The target was copper resistance protein B from Pseudomonadota: MKRTASVIAMVACAGVAHAEPGGVSSVSGPTVRDGETRIEARTVAYDGGALDGTWAHRAQAGHSFTDWWQATLIARASQPDGDDAELRSIGLENRIDFTATRDWPVHFGAQGEYKWGVNGADDEVELKLLMEHQSGPFSARLNLITERALGDGADWENGYAARFMWRASDAFALGVEAFGEIDADAHAAGPRATFRIGDATLGVGYLVGVDEAQADRQVRLGLEWSP

The starting binder was a nanobody of 113 residues: DVQLVESGGGLVQPGGSLRLSCAASESFGRFSVLAWYRQGPGEQRELVAVINSELVMKYADSVKGRFTISRDNAKNMVYLLMSNLRPEDTAVYYCNRLNGEPWGQGTQVTVSS

In silico complex, binder last:
């Protein structure tokens, strides 16, 4: 019966706590290009749920010191509804390209980040395995992620990030992204587009929850400049 | 699976302050959204404050500027600092993941006029 099926569905869904995968996270690629400097800013607006009208921000600068090692300094801030942005962490991220100078069908890398928390944030560590495949105008990325706040009682949290892109021209690509938490069965996905403007790339994205764990929609904006 | 224990409530005069604590038996999750709720006598449980894993925060209009939510993922704790308390803030206060179950016992806050 419809009411019984609805109650069962609501009861099953009522057992799933709300989470918001995504935020200012990205789907990292493994590739390191010797001598490259990358400056990037990202912002996310939360829309329509419990965090409606709030924002999160990230700015970073990185440099590739070899053809296999890149280091990036990252700042993160949050902005409550109608209030000033507040710095939450400074992080140092190191990326290693295991497939540097190789022409394998799948490229691999790893990265680690130490986050120094400020203004109420914990210190944290994050580790990622990075995988990427490109075939003609198509690319696919997968990140397997684990992270932990530093202190007694904290656990390692496991997640993923994935991106599939179609490069329609030298200036435009379109695709999808997904972010999730494996242990809590929380997932968000949505479209992404990128626009190359000279040495800069503008990214826009929109994430929605794939199940009941996600209430807020996320409008994602990013600007990357590689001089 | 997550066990939640609220504490820090009590009797306080108008204008006073209290700090509520919520202890969890395990991690809330990488992307968790945490919340404090309150329930007055004969009322429905209402959302008071939320905080996500990136420390983006939002408050009910009735408490904005007076209450501050915070979280400590290293200790699996969430807090509510309540300042300038009013008789209308009298309620049992609960923490949880947003839309989470089950609920803890809550902690009683009474503001005597």
């Amino acid at each position: 019966m419809k009411r019984t099926a609805s109650v069962i569905a609501m009861v099953a869904c009522a057992g799933v706590a709300h989470a918001e995968p995504g935020g200012v996270s990205s789907v990292s690629g493994p590739t390191v290009r010797d001598g490259e400097t990358r400056i990037e800013a990202r912002t996310v607006a939360y829309d329509g749920g419990a965090l409606d009208g709030t924002w999160a921000h990230r700015a970073q600068a990185g440099h590739s010191f070899t053809d296999w090692w890149q280091a990036t300094l990252i700042a993160r801030a949050s902005q409550p509804d109608g209030d000033d942005a507040e710095l939450r962490s400074i992080g140092l991220e190191n990326r290693i390209d295991f497939t540097a100078t190789r022409d394998w069908p799948v490229h691999f890398g790893a990265q680690g980040e130490y986050k120094w928390g400020v203004n109420g944030a914990d210190d944290e560590v994050e580790l990622k395995l990075l995988m990427e495949h490109q075939s003609g105008p198509f690319s696919a990325r997968l990140n397997l992620i684990t992270e932990r706040a530093l202190g007694d009682g904290a656990d390692w949290e496991n997640g993923y990030a994935a991106r599939f892109m179609w490069r329609a021209s030298d200036a435009f690509a379109l695709g999808v992204e997904a972010f999730g938490e494996i242990d809590a069965d929380a997932h968000a996905a949505g479209p992404r587009a990128t626009f190359r403007i000279g040495d800069a790339t503008l990214g826009v994205g929109y994430l929605v929850g794939v199940d009941e764990a996600q209430a807020d929609r996320q409008v994602r904006l990013g600007l990357e400049w590689s001089p | 699976d997550v066990q939640l224990v609220e504490s820090g409530g009590g009797l306080v005069q108008p204008g006073g302050s209290l700090r509520l604590s919520c202890a969890a038996s395990e991690s809330f999750g990488r992307f968790s959204v945490l919340a404090w709720y309150r329930q007055g006598p004969g009322e429905q449980r209402e959302l008071v404050a939320v905080i996500n894993s990136e420390l983006v925060m939002k408050y009910a209009d009735s408490v904005k500027g007076r209450f501050t939510i915070s979280r400590d993922n290293a200790k699996n704790m969430v807090y509510l600092l309540m300042s300038n308390l009013r008789p209308e803030d009298t309620a049992v206060y609960y923490c949880n993941r947003l839309n989470g179950e089950p609920w803890g016992q809550g902690t009683q806050v009474t503001v005597s006029s």

Residues are numbered sequentially along each chain, not by an antibody scheme. All structures and binding changes described here were computational predictions, not experimental observations.

The site spanned several target strands and neighboring loops. The binder's CDR1 faced an acidic patch (target Glu147, Glu157 and Glu181) and the segment from His18 to Pro21. CDR2 lay against target Tyr46, Leu51, Ser78 and Arg88, while CDR3 reached His18 and Ala50. Each trial modified the best design so far, called the parent.

Trial 1 put arginine in place of Ser27 and tyrosine in place of Phe31, both in CDR1, and the variant was predicted to bind far worse. Ser27 had hydrogen-bonded to target Glu157, and Phe31 had rested against target Glu20, Pro21, Gly180 and Glu181. Arginine might seem suited to an acidic surface, but no reliable complex emerged, and neither mutation could be singled out.

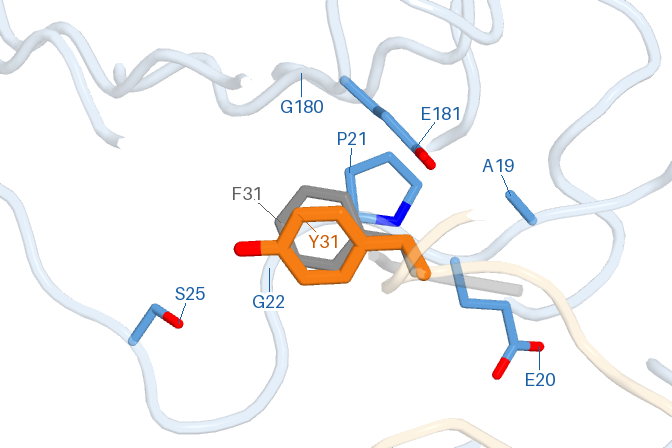
Tyrosine in place of Phe31, overlaid on the parent's pose near target Glu20, Pro21 and Glu181, with the old side chain gray, the new one orange and target residues blue. In every panel, a dashed line is a polar contact in that particular model; some don't hold up in repeat predictions, and the text doesn't count them.

Trial 2 placed tryptophan at CDR1 position 31, replacing phenylalanine, and methionine in place of Leu55 in CDR2. The predicted effect was positive. Trp31 kept the backbone hydrogen bonds to target Glu20 and Glu181, and touched Gly22 instead of Gly180. Met55 retained the backbone bond to target Ser78 and the packing against Arg88 and Ala121, while also reaching Gly120. A broader ring and a longer chain may have covered the surface better, though their contributions were not separated. This variant became the parent.

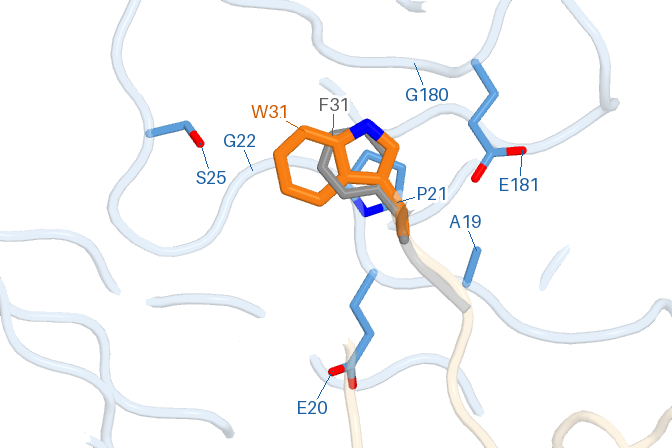
Tryptophan in place of Phe31, beside target Glu20, Pro21, Gly22 and Glu181.

With alanine in place of Ser32 and tryptophan in place of Met55, trial 3 was predicted to bind much worse. Ser32 had only grazed target Glu181, whereas Met55 had lain against target Arg88, Gly120 and Ala121. The variant had no dependable bound structure, and the old contacts did not explain why.

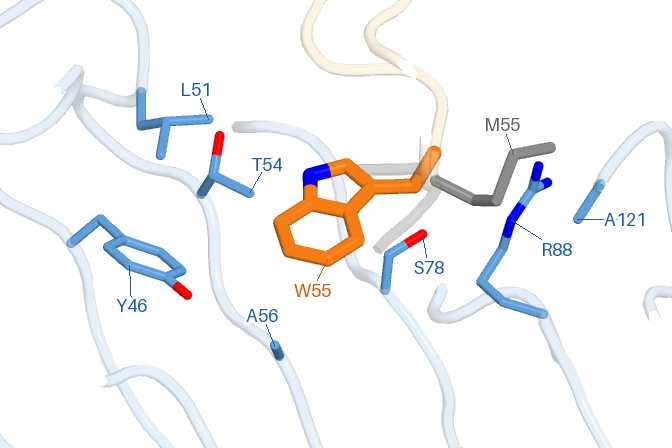
Tryptophan in place of Met55, near target Ser78, Arg88 and Ala121.

In trial 4, tryptophan in place of Ser27 and isoleucine in place of Val56 were predicted to be strongly deleterious. Tryptophan lacked the small hydroxyl through which Ser27 bonded to target Glu157. Val56, in CDR2, had nestled among target Tyr46, Thr54, Ala56 and Ser78, where an extra carbon might have caused crowding. With the binding geometry uncertain, either explanation remained possible.

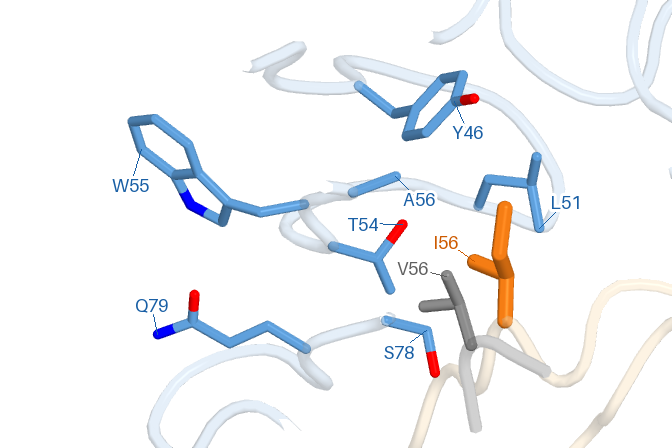
Isoleucine in place of Val56, among target Tyr46, Thr54, Ala56 and Ser78.

Trial 5 combined valine in place of Arg30 with alanine in place of Ser32, and this CDR1 variant was predicted to bind better. Arg30 had formed salt bridges with target Glu126 and Glu147. Val30 gave these up and packed against target Glu124, Glu147, Arg148 and Ala149, while Ala32 merely brushed target His18 and Ala19.

The neighbors changed too. Binder Ser27 lost its bond to target Glu157, and Trp31 traded packing on target Glu20 and Pro21 for packing on Ile145 and Glu147, with a hydrogen bond to the latter. Removing the long arginine may have opened this surface to the indole, and exposed salt bridges often yield little once the cost of shedding water is paid. Both mutations were carried forward. Evidently Ala32, also present in trial 3, was not harmful in every setting.

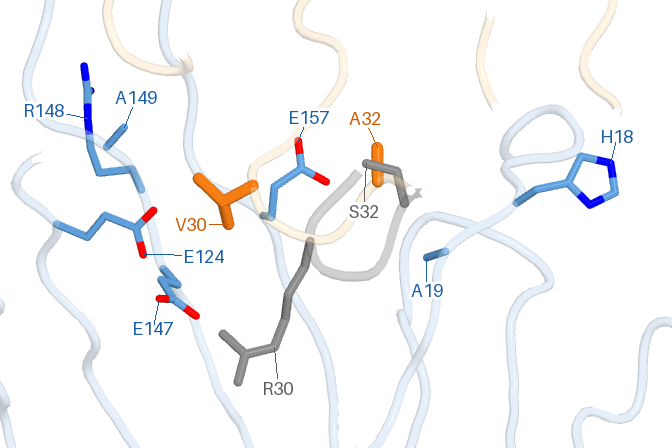
Valine in place of Arg30 and alanine in place of Ser32, with target His18, Ala19, Glu147, Arg148 and Ala149.

Trial 6 introduced phenylalanine in place of Glu54 and asparagine in place of Lys58, with a strongly negative predicted effect. In CDR2, Glu54 had hydrogen-bonded to target Tyr46 and the Val24 backbone. Lys58 had bonded to the target's Asp52 backbone and formed a salt bridge with Asp81. Phenylalanine has no polar side-chain group, and asparagine is short and neutral, so lost polar contacts plausibly explained the absence of a credible complex.

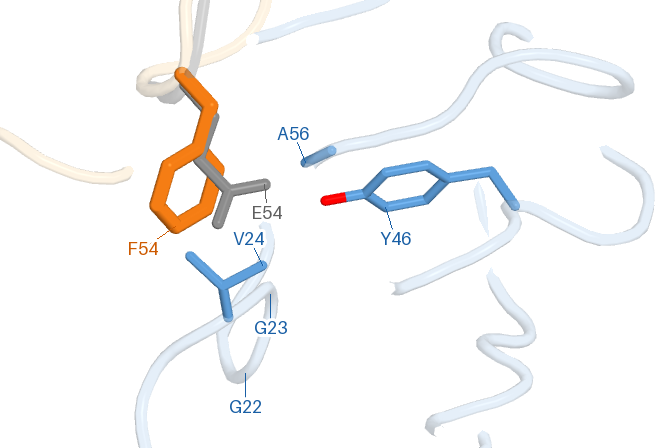
Phenylalanine in place of Glu54, overlaid on the parent's pose near target Gly23, Val24 and Tyr46.

Trial 7 put isoleucine in place of both Gly29 and Val56, and was predicted to bind far worse, with no well-defined placement. Gly29 had scarcely met target Glu157, but glycine permits backbone angles that CDR1 may have needed. Val56 had packed against target Thr54 and Ser78. Ile56 had now appeared in two unfavorable pairs, which cast suspicion on it without isolating it.

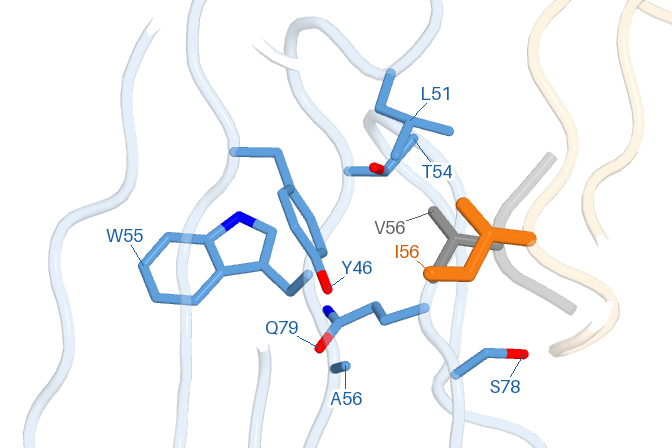
Isoleucine in place of Val56, near target Tyr46, Thr54 and Ser78.

Aspartate in place of Val33 and arginine in place of Asn52, in trial 8, were predicted to be highly deleterious. Val33, in CDR1, had shared a backbone hydrogen bond with target His18 and packed against Ala19 and Glu20. Asn52, in CDR2, had bonded to target Glu20 and Tyr46 and touched Leu51. No trustworthy complex was obtained. Aspartate may have been repelled by Glu20, and arginine may have fitted poorly where a compact amide had served.

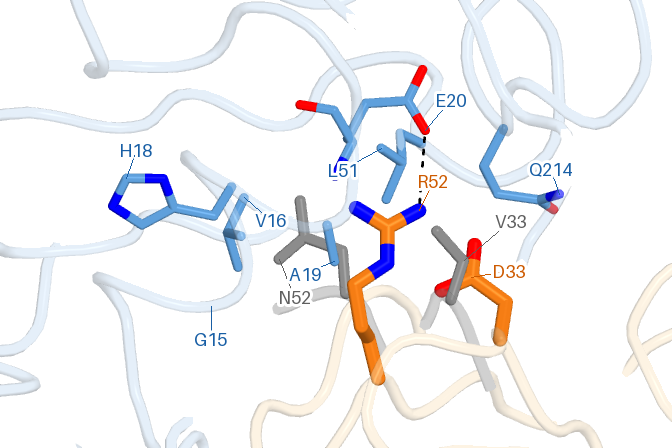
Aspartate in place of Val33 and arginine in place of Asn52, near target His18, Ala19, Glu20 and Leu51.

Trial 9 made neighboring CDR2 mutations, isoleucine in place of Met57 and tryptophan in place of Lys58. The predicted effect was strongly negative. Met57 had made only glancing contacts, but Lys58 had run along target Leu51 and Thr54 and offered its charge to Asp52 and Asp81. As in trial 6, the lysine was removed and the binding mode became uncertain, suggesting that a flexible cation suited this acidic edge.

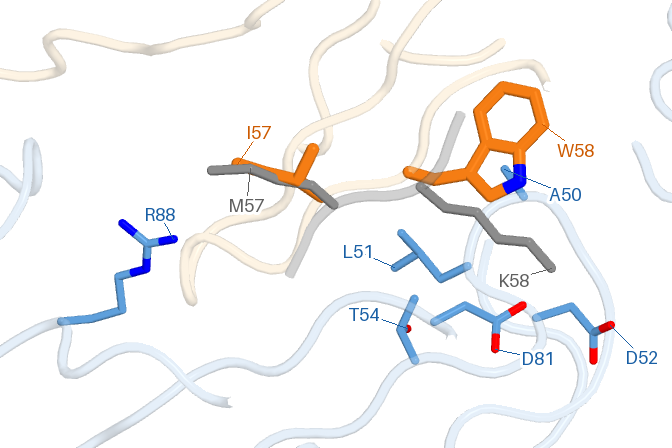
Isoleucine in place of Met57 and tryptophan in place of Lys58, near target Leu51, Asp52, Thr54 and Asp81.

Trial 10, with leucine in place of Val33 and tyrosine in place of Val56, was predicted to bind much worse. The binder shifted on the target. Leu33 met target Leu51 and Gln214, losing the backbone bond to His18. Tyr56 left target Thr54 and Ser78 for Pro80 and Asp83, hydrogen-bonding to the latter. Binder Trp31 lost target Ile145, and binder Val50 lost target Ala50 and Leu51. The larger side chains apparently found new partners at the expense of the established fit.

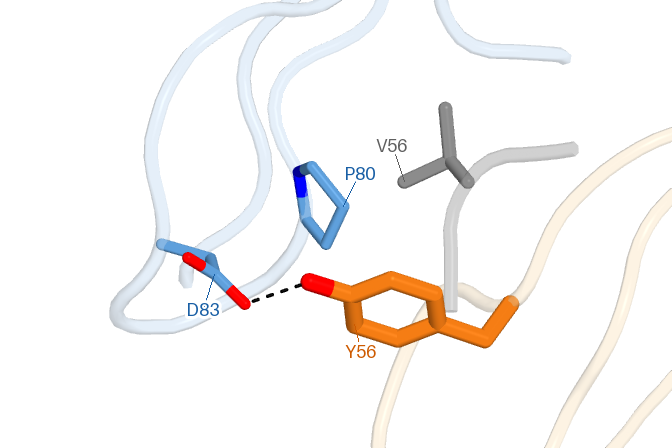
Tyrosine in place of Val56, with the parent overlaid on the new pose, beside target Pro80 and Asp83.

In trial 11, proline in place of Ala32 and phenylalanine in place of Leu98 had a large negative predicted effect. Ala32 had lightly touched target His18 and Ala19, and Leu98, in CDR3, had packed against target Ala50. Proline could have distorted the backbone next to binder Val33, or the rigid ring could have fitted poorly. There was no convincing complex from which to decide.

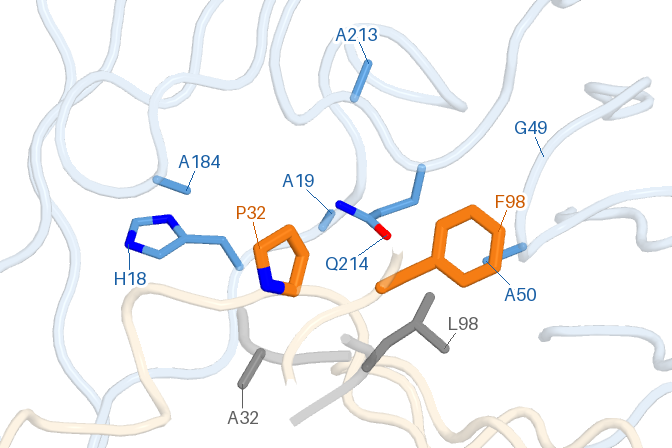
Proline in place of Ala32 and phenylalanine in place of Leu98, near target His18, Ala19 and Ala50.

Trial 12 used serine in place of Glu54 and tyrosine in place of Leu98, and the variant was predicted to bind far worse. Its position on the target was unresolved. Serine, although polar, was probably too short to bridge target Val24 and Tyr46 as glutamate had. Tyrosine again brought an aromatic ring to the leucine's contact with target Ala50.

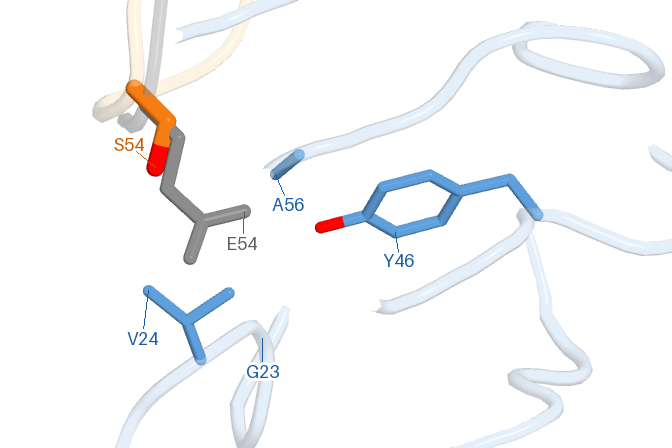
Serine in place of Glu54, overlaid on the parent's pose near target Val24 and Tyr46.

Trial 13 paired tyrosine in place of Gly29 with lysine in place of Asn99, a combination predicted to be strongly deleterious. No reliable geometry was found. Asn99, in CDR3, had bonded to target His18 through its backbone, which lysine could in principle also do. Lost flexibility at Gly29, near target Glu157, was a possible cause, but the contacts gave no clear answer.

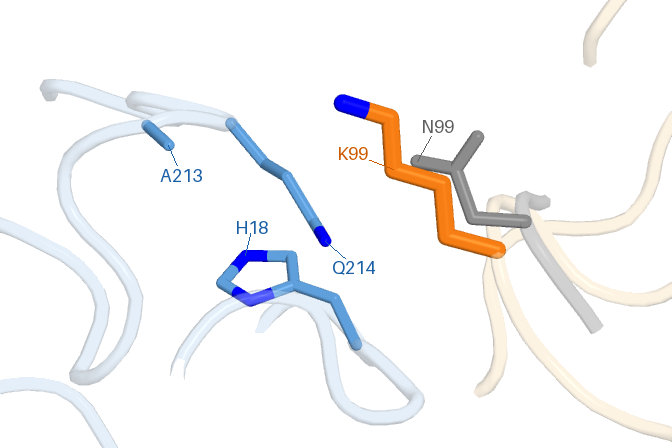
Lysine in place of Asn99, near target His18, Ala213 and Gln214.

For trial 14, phenylalanine in place of Val33 and serine in place of Asn52, the predicted effect was sharply negative, and no dependable complex formed in the calculation. The ring may have crowded target Ala19 and Glu20, where valine had fitted. Serine may have fallen short of Asn52's hydrogen-bond partners, target Glu20 and Tyr46.

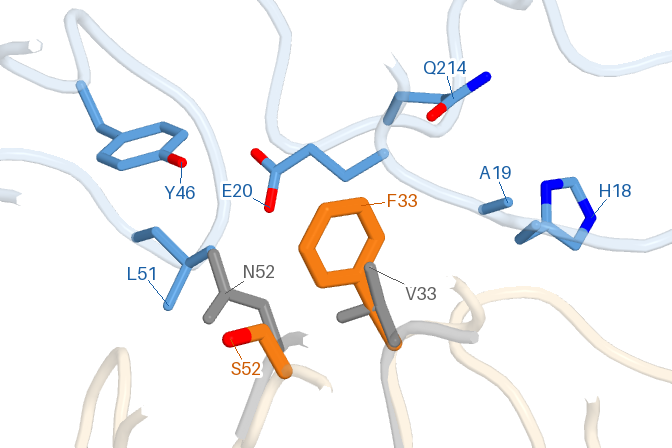
Phenylalanine in place of Val33 and serine in place of Asn52, overlaid on the parent's pose near target Ala19, Glu20 and Tyr46.

Trial 15 put tryptophan in place of Met55 and threonine in place of Gly100, and the pair was predicted to be beneficial. Trp55 kept the backbone bond to target Ser78 and lay against Arg88, Gly120 and Ala121, where an indole could offer a broad face to the arginine. Thr100, in CDR3, only skimmed target His18, as glycine had. Binder Val56 regained contact with target Tyr46, and framework Asn76 bonded to the target's Gly153 backbone, although binder Lys58 lost its salt bridge to target Asp81.

This variant became the parent. It contained both mutations from trial 3, now alongside Val30 and Thr100, so their predicted effect appeared to depend on the surrounding sequence.

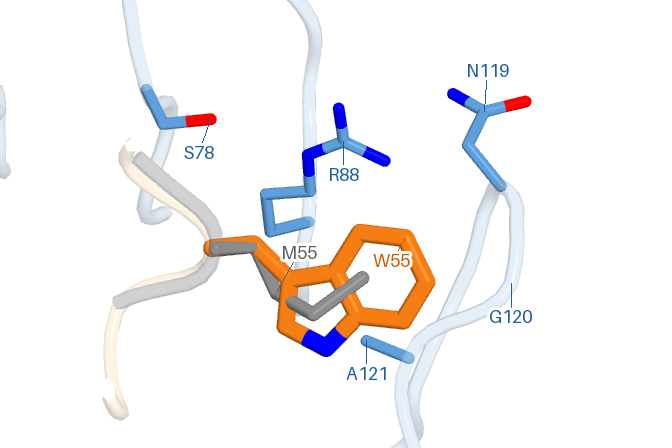
Tryptophan in place of Met55, against target Ser78, Arg88, Gly120 and Ala121.

With leucine in place of Gly29 and isoleucine in place of Asn52, trial 16 was predicted to bind far worse and gave no credible bound arrangement. Isoleucine might have preserved packing against target Leu51, but could not supply the amide's hydrogen bond to Glu20. Leucine, like the earlier replacements of Gly29, may have restricted CDR1 near target Glu157.

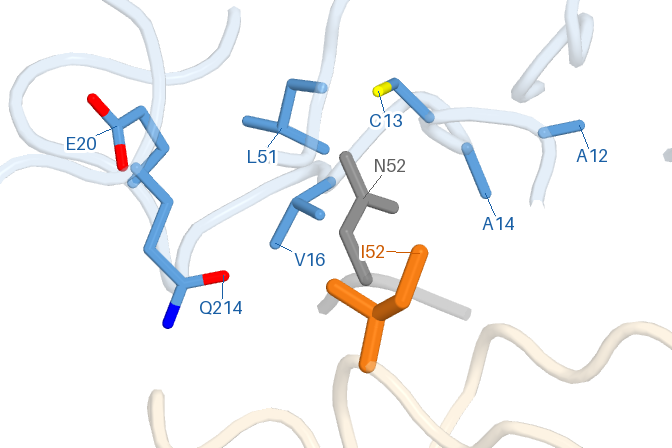
Isoleucine in place of Asn52, near target Glu20, Leu51 and Gln214.

The best design was that of trial 15, carrying Val30, Trp31, Ala32, Trp55 and Thr100. It had a confidently modelled interface and was predicted to bind far better than the starting nanobody.

Its sequence was: DVQLVESGGGLVQPGGSLRLSCAASESFGVWAVLAWYRQGPGEQRELVAVINSEWVMKYADSVKGRFTISRDNAKNMVYLLMSNLRPEDTAVYYCNRLNTEPWGQGTQVTVSS

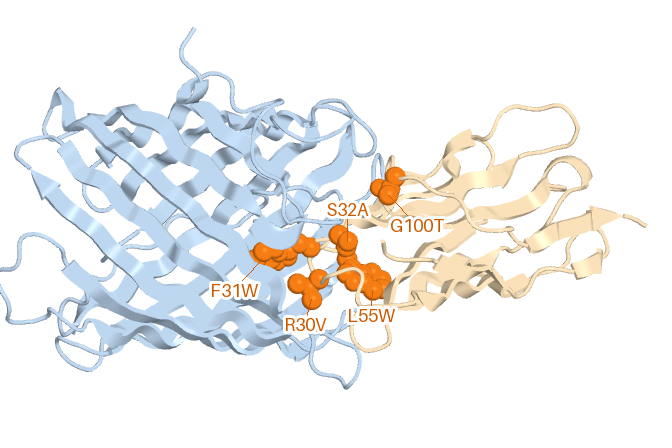
The final complex, with the target pale blue, the binder pale orange and side chains differing from the start as orange spheres.

Against this target, the predictions favored a compact hydrophobic residue at binder position 30 beside tryptophan at 31, together covering the strands around target Ile145, Glu147 and Glu157, with the indole bonding to Glu147. They also favored, in this background, tryptophan at 55 against target Arg88, Gly120 and Ala121. Modest aliphatic side chains suited the other packing sites: Val33 at target His18 and Ala19, Val56 at target Tyr46, Thr54 and Ser78, and Val50 and Leu98 at target Ala50. The preferred polar contacts ran from binder Asn52 to target Glu20, from Glu54 to target Val24 and Tyr46, and from Lys58 to the target's Asp52 backbone.

The predictions disfavored variants that replaced those polar residues or Gly29, enlarged position 27, 33 or 56, put a charge at 33 or proline at 32, or brought an aromatic ring to 98. Because every mutation was tested with a partner, these preferences applied most securely to the combinations tried.